The binder covers a patch of strands and loops on the papain-like peptidase C1A domain of a mosquito (Culicidae) protein. It is a largely nonpolar surface, with some aromatic and polar side chains mixed in and backbone groups available for hydrogen bonding.

Target sequence: LFQAGTCRFNPDLAICNISDWGILPKKEDALAFAVWKIGPVAVSLNAEPKSFQLYQSGIYDSADCDSSKLNHAVLVVGYTPTYWIIKNWWGTWGENGYMRIVRGKNMCGIANYAAYCTIK

Starting design, a 65-residue helical minibinder: MSEEQQEELQKDFAEYVKEAYKKLEREIRSGKIKPDSREAREAKEELLEEAAKRHQEKINEALAQ

Backbone model:
């Protein structure tokens, strides 16, 4: 199971016509809405802590991961009510290249700089 | 790296992803591939992975300066 339920995409949804994409608060509920509506969403986060770099398995939840730093880009590919599923590019790091990261704490700044579709 | 530089990088990334995503969606629809099929999901993830690697390179370049 690599995402919460079925990853659904509706190409006729007005998500790219909604101005709230450009004005959404930096909140995990907004990120979850984007993942649900669009599918995978690229985010920037803090991957500098050793606990992040040495992650092997489980739900990552570490107080060392400063949410104010931006130094790494990953893909949010799914979620549950309690964690996000991210895909990284460090080979077989973590869970075969993926990490489950706690949801609800803006862990590592995961919701701060998501890449959205903006329609002008 | 300044907050303004970070926002500019994110805007560049979002525009790159938007154009690629629109093109892929049209190709999927024209080929009668179900929107939630395994093939569609894999193609989207590969495209976004490529975009994120490009974005990481731009982050690295900005931090090196």

Every structure and change in binding described here comes from computer prediction, and none from lab measurement. Each trial is compared with the working design, meaning the best so far. At first that is the starting design, which the prediction cannot place reliably on the target.

Trial 1 is K22R, and the change is predicted to be neutral for binding. Binder position 22, in the first helix, keeps its positive charge and swaps an amine for a broader guanidinium group. Neither version settles into a dependable pose, so there are no contacts to compare, and K22 stays.

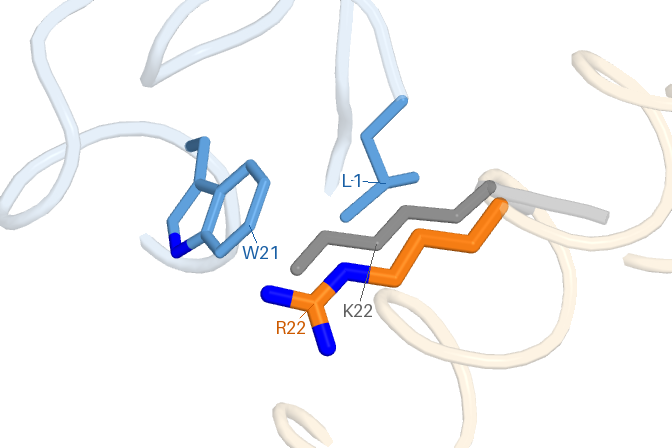
K22R near target L1 and W21, with the old binder overlaid on the new pose, the old side chain gray, the new one orange and target residues blue. The close-ups each come from a single predicted structure, whose polar contacts are dashed; some don't hold up in repeat predictions, and the text doesn't count them.

In trial 2, the R41M variant, computed affinity holds steady. This edit replaces a charged side chain in the binder's second helix with a flexible, nonpolar one. The binder's placement remains uncertain, and the edit is dropped.

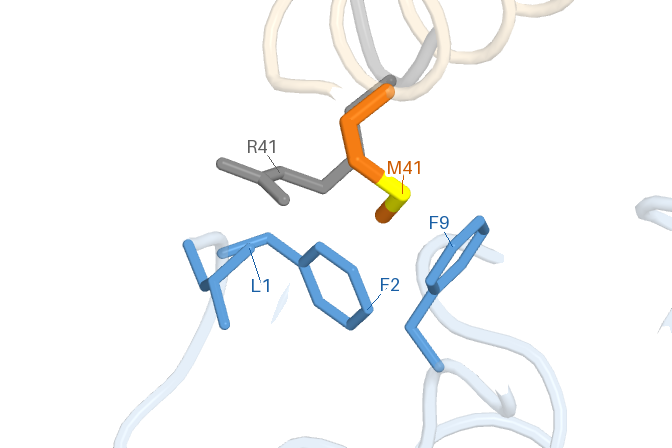
R41M beside target L1, F2 and F9, with the old binder overlaid on the new pose.

Trial 3 tries K22N, whose predicted affinity probably stays level with the working design. Asparagine is shorter than lysine and uncharged, yet the pose is still unresolved. With both arginine and asparagine making little difference, charge at binder position 22 does not seem to be what limits this design.

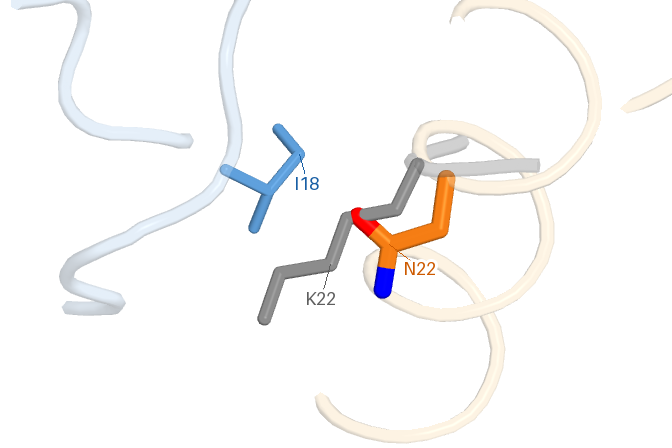
K22N near target I18, with the old binder overlaid on the new pose.

After A14H in trial 4, the binder is expected to match the working design in affinity. This time there is a readable pose: the histidine, in the first helix, hydrogen bonds to the backbone of target A114 and rests against A114 and A115. Its ring offers polar atoms that alanine lacks, but the contacts bring no clear advantage, so A14 stays.

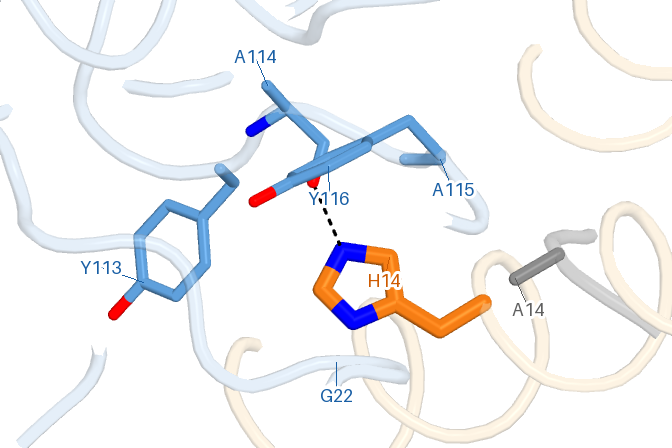
A14H among target G22, Y113, A114, A115 and Y116.

Trial 5 combines R29M/A52E, a change predicted to hurt binding. It removes a positive charge from the first helix and puts a larger, negative side chain in place of an alanine in the second. Burying a carboxylate would be costly, but with no trustworthy pose before or after, that is only a guess, and neither edit can be singled out. Both are discarded.

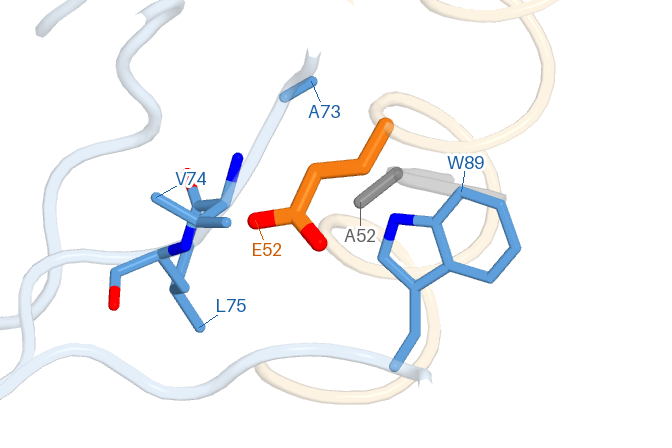
A52E, one edit of the pair, near target A73, V74, L75 and W89.

For E61A in trial 6, modelled affinity is essentially unchanged. Alanine suits a helix and removes a negative charge near the binder's C-terminus. The variant can be placed on the target, but A61 makes no consistent contact with it, and the edit is not kept.

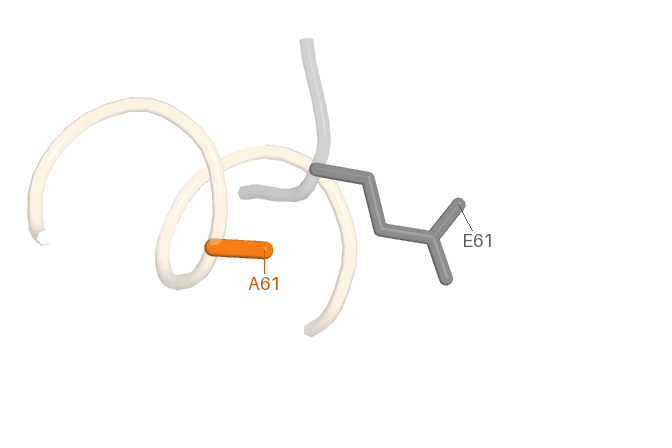
E61A, with no target residue close enough to be drawn.

Trial 7 pairs Y21L/E49L, and predicted affinity probably remains where it was. Each helix gains a leucine, replacing an aromatic residue in the first and an acidic one in the second. Neither design has a reliable pose to show what these side chains touch, so the starting design carries on.

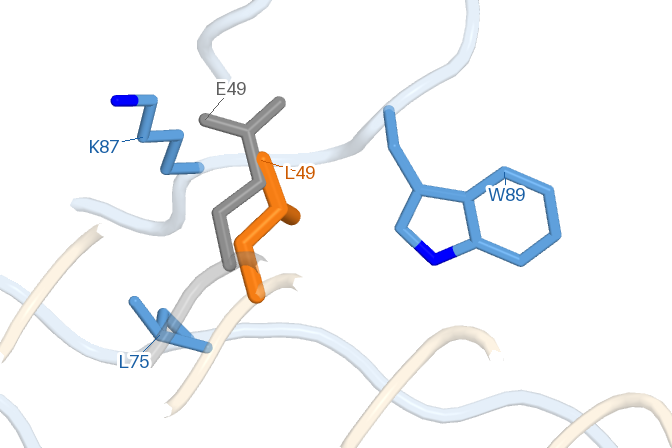
E49L, one edit of the pair, near target L75, K87 and W89.

With R29E in trial 8, the prediction is parity with the working design. The charge at binder position 29 is reversed, and although a pose emerges, the glutamate has no lasting target partner. R29 is retained.

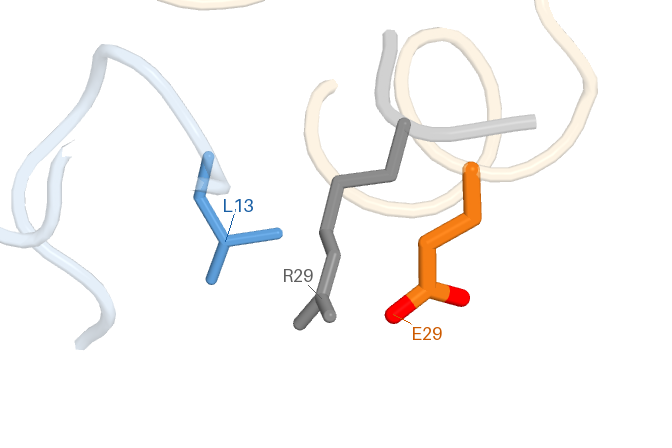
R29E near target L13, with the old binder overlaid on the new pose.

Trial 9 is E27R, which is predicted to help binding. The binder goes from an uncertain placement to a defined one, yet R27, in the first helix, forms no persistent contact with the target. The contacts therefore don't explain the gain, though a shift in overall charge or in the binder's own helix packing might. E27R joins the working design.

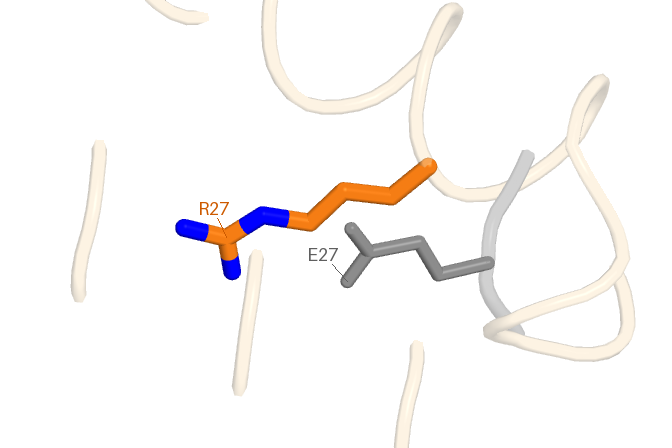
E27R, with no target residue within drawing range.

For K18D/K44V in trial 10, computed affinity declines sharply. In the working design, binder K18 lies against target I18, and binder K44, in the second helix, hydrogen bonds to the backbone of target I38. Aspartate lacks lysine's long hydrocarbon stem, and valine has no side-chain donor and is less comfortable in a helix. Either could help explain why the variant no longer docks reliably. Both lysines stay.

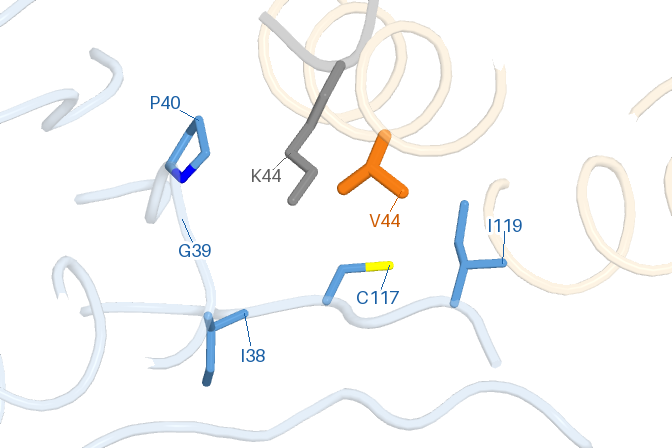
K44V, one edit of the pair, beside target I38, G39, P40, C117 and I119.

Trial 11 tests Y21L alone, and predicted affinity probably sinks below the working design. Binder Y21 sits against target C117 and I119, and with leucine the pose becomes uncertain. Leucine is chemically a reasonable partner for those nonpolar residues, so the cause of the loss is unclear. The edit is set aside.

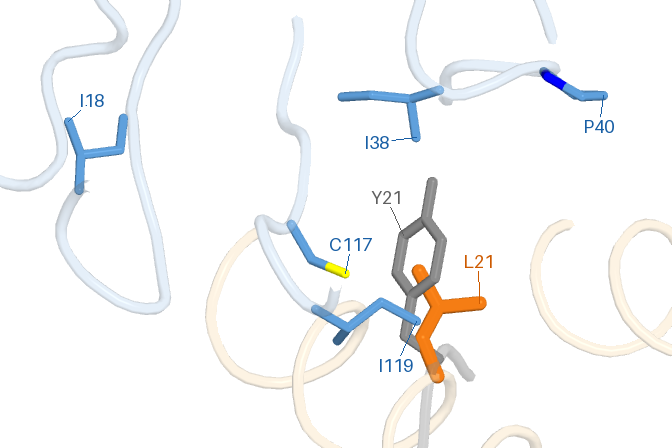
Y21L near target I18, I38, P40, C117 and I119.

After I59F in trial 12, the binder is expected to lose affinity. I59, toward the end of the second helix, nestles against target L70, N71 and H72, while the phenylalanine variant has no dependable placement. Both side chains are hydrophobic, which suggests that the larger, rigid ring is a poor shape for this spot. I59 is kept.

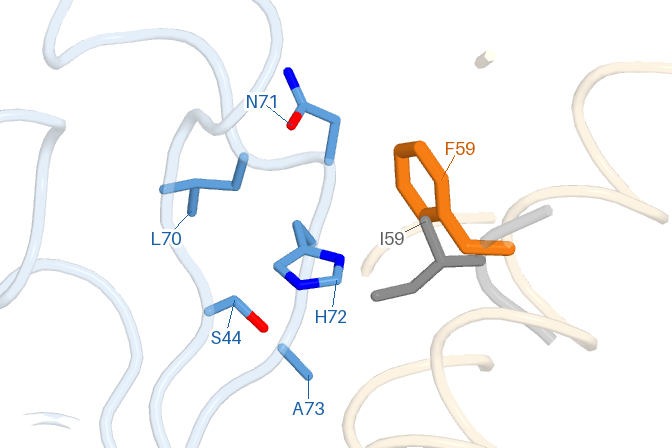
I59F beside target S44, L70, N71, H72 and A73.

Trial 13, Y21Q, is predicted to make little difference to binding. The glutamine keeps tyrosine's contact with target C117, trades I119 for target W21, and hydrogen bonds to the backbone of T118. Elsewhere, binder Q6 gains a hydrogen bond to the target L70 backbone, and binder A14 and V17 reach target I23 and C117, respectively. Binder K22 leaves target I18, and binder A52 leaves target A73. The gains and losses appear to cancel, and Y21 stays.

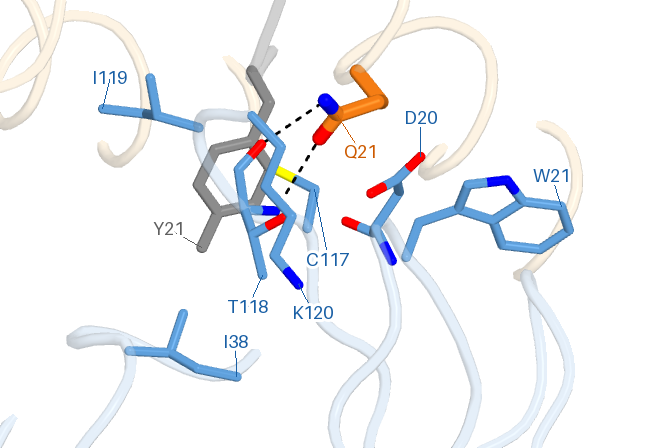
Y21Q among target D20, W21, I38, C117, T118, I119 and K120.

For F13M in trial 14, modelled affinity improves greatly. The methionine, in the first helix, touches the same target residues as the phenylalanine did: A42, V43 and A115. What changes is the surroundings. Binder Q6 now hydrogen bonds to the backbone of target S68 and leans on Y113, and binder Q10 hydrogen bonds to the backbone of target A114. Binder K22 loses target I18, and binder H55 loses its hydrogen bond to target S44. A plausible reading is that a slim, flexible side chain fits these small nonpolar residues better than a ring, letting the helix seat more snugly. F13M is carried forward alongside E27R.

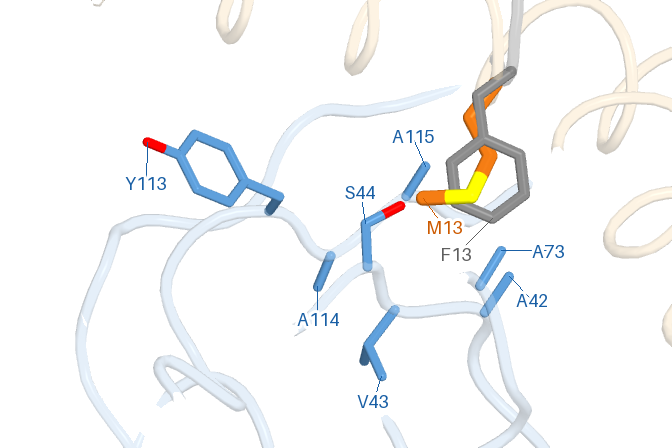
F13M against target A42, V43, S44, A73, Y113, A114 and A115.

Trial 15 is Y21F, and predicted affinity probably falls far below the working design. Tyrosine now touches only target C117, whereas phenylalanine also reaches I38 and I119, and binder A52 picks up target W89. However, binder Q6 loses both its S68 hydrogen bond and its contact with target L70, and binder Q10 loses its A114 hydrogen bond. Extra local packing seems to come at the expense of the other end of the helix, and the edit is rejected.

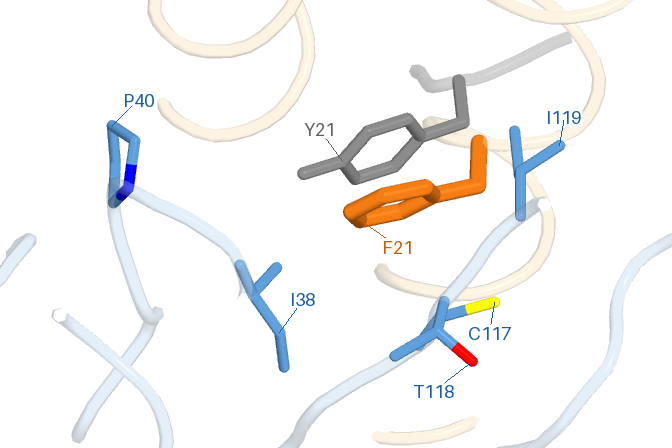
Y21F near target I38, P40, C117, T118 and I119.

With Y21S in trial 16, the binder is expected to show a large loss in affinity. The small serine touches target I119 instead of C117. Binder K44 and A52 gain contacts with target I119 and W89, respectively, but binder E45 comes away from target K87, A52 from target A73, and Q56 from target W89. Position 21 apparently influences how the second helix sits too, although neither size nor polarity alone accounts for all its variants. Y21 remains.

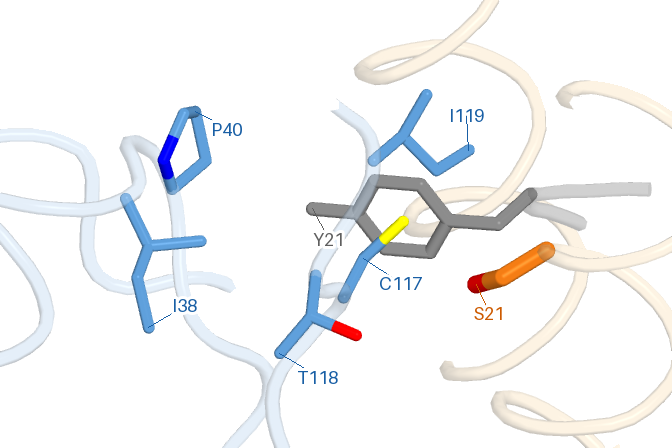
Y21S near target I38, P40, C117, T118 and I119.

Trial 17 makes Q10M, a change predicted to weaken binding. Methionine preserves the glutamine's packing against target I23 and Y113 but gives up the hydrogen bond to the A114 backbone. Binder M13 gains contact with target A114 and binder H55 regains target S44, while binder Q6 loses target L70. Since the local packing survives, the missing amide is the likeliest cause, and Q10 stays.

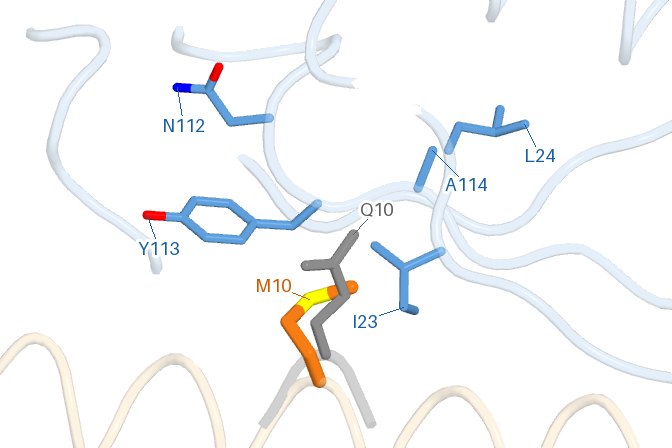
Q10M beside target I23, L24, N112, Y113 and A114.

Trial 18 applies Y21L/E49L to the working design, and computed affinity improves. Binder L21 touches target C117 and I119, where tyrosine reached only C117. Binder E49 had a salt bridge to target K87 and lay against W89, and L49 instead packs along K87, N88 and W89. Leucine plausibly suits the lysine's hydrocarbon stem and the tryptophan ring. Binder E45 shifts its packing from target K87 to V77, binder A52 adds target V74, and binder I59 adds target A73, while Q6 loses its S68 hydrogen bond.

Both edits are kept. Neither has been tried alone on this background, so the credit belongs to the pair. The same pair was neutral in trial 7, before E27R and F13M, which suggests that its value depends on the rest of the binder.

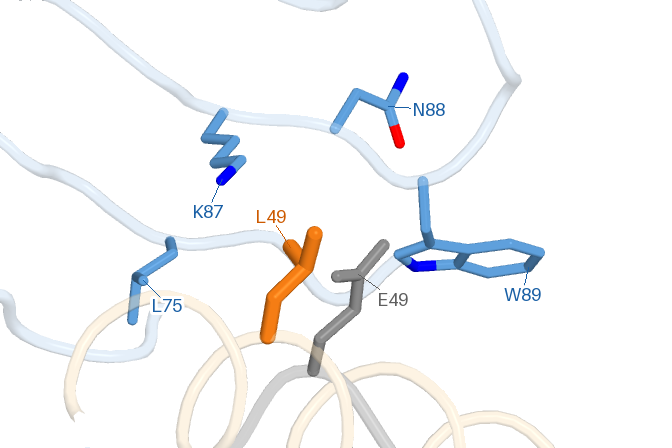
E49L, one edit of the pair, against target L75, K87, N88 and W89.

The best design overall is F13M/Y21L/E27R/E49L, which has a confidently modelled interface and is predicted to bind far better than the start.

Final sequence: MSEEQQEELQKDMAEYVKEALKKLERRIRSGKIKPDSREAREAKEELLLEAAKRHQEKINEALAQ

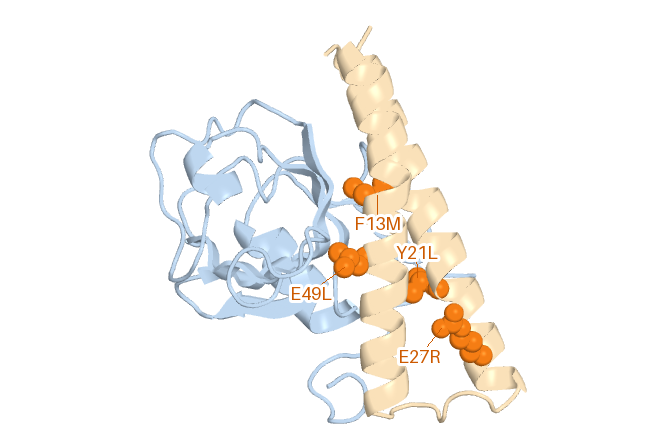
The whole final complex, with the target pale blue, the binder pale orange and side chains that differ from the start as orange spheres.

On the binder's first helix, the predictions favor a flexible nonpolar residue at 13 against target A42, V43 and A115, and an amide at 10 that hydrogen bonds to the target A114 backbone. Binder Q6 hydrogen bonds to target Y113, while binder K11, V17 and K18 cover target I18, Y116 and C117, respectively. Leucine at 21 fits against target C117 and I119, but is favored only together with L49 on the improved background. R27 is also favored, despite lying off the interface.

On the second helix, the modelled interface uses aliphatic side chains: binder L48 on target P40 and L75, L49 on target K87 through W89, A52 on target A73 and V74, and I59 on target L70 through A73. Binder K53 and L63 add packing on target W89 and N71. Long polar residues complete the fit. Binder K44 bonds to the target I38 backbone, binder E45 forms a salt bridge with target K87 and a hydrogen bond to Y98, and binder Q56 bonds to target H72 and the backbone of N71 and A73. Many of these positions were never varied, so their roles rest on the modelled structure alone.

The predictions argue against phenylalanine at binder positions 13, 21 and 59, serine at 21, methionine at 10, and the pairs K18D/K44V and R29M/A52E. Overall, they favor modestly sized nonpolar side chains that pack closely while leaving the polar ones within reach of the target's backbone.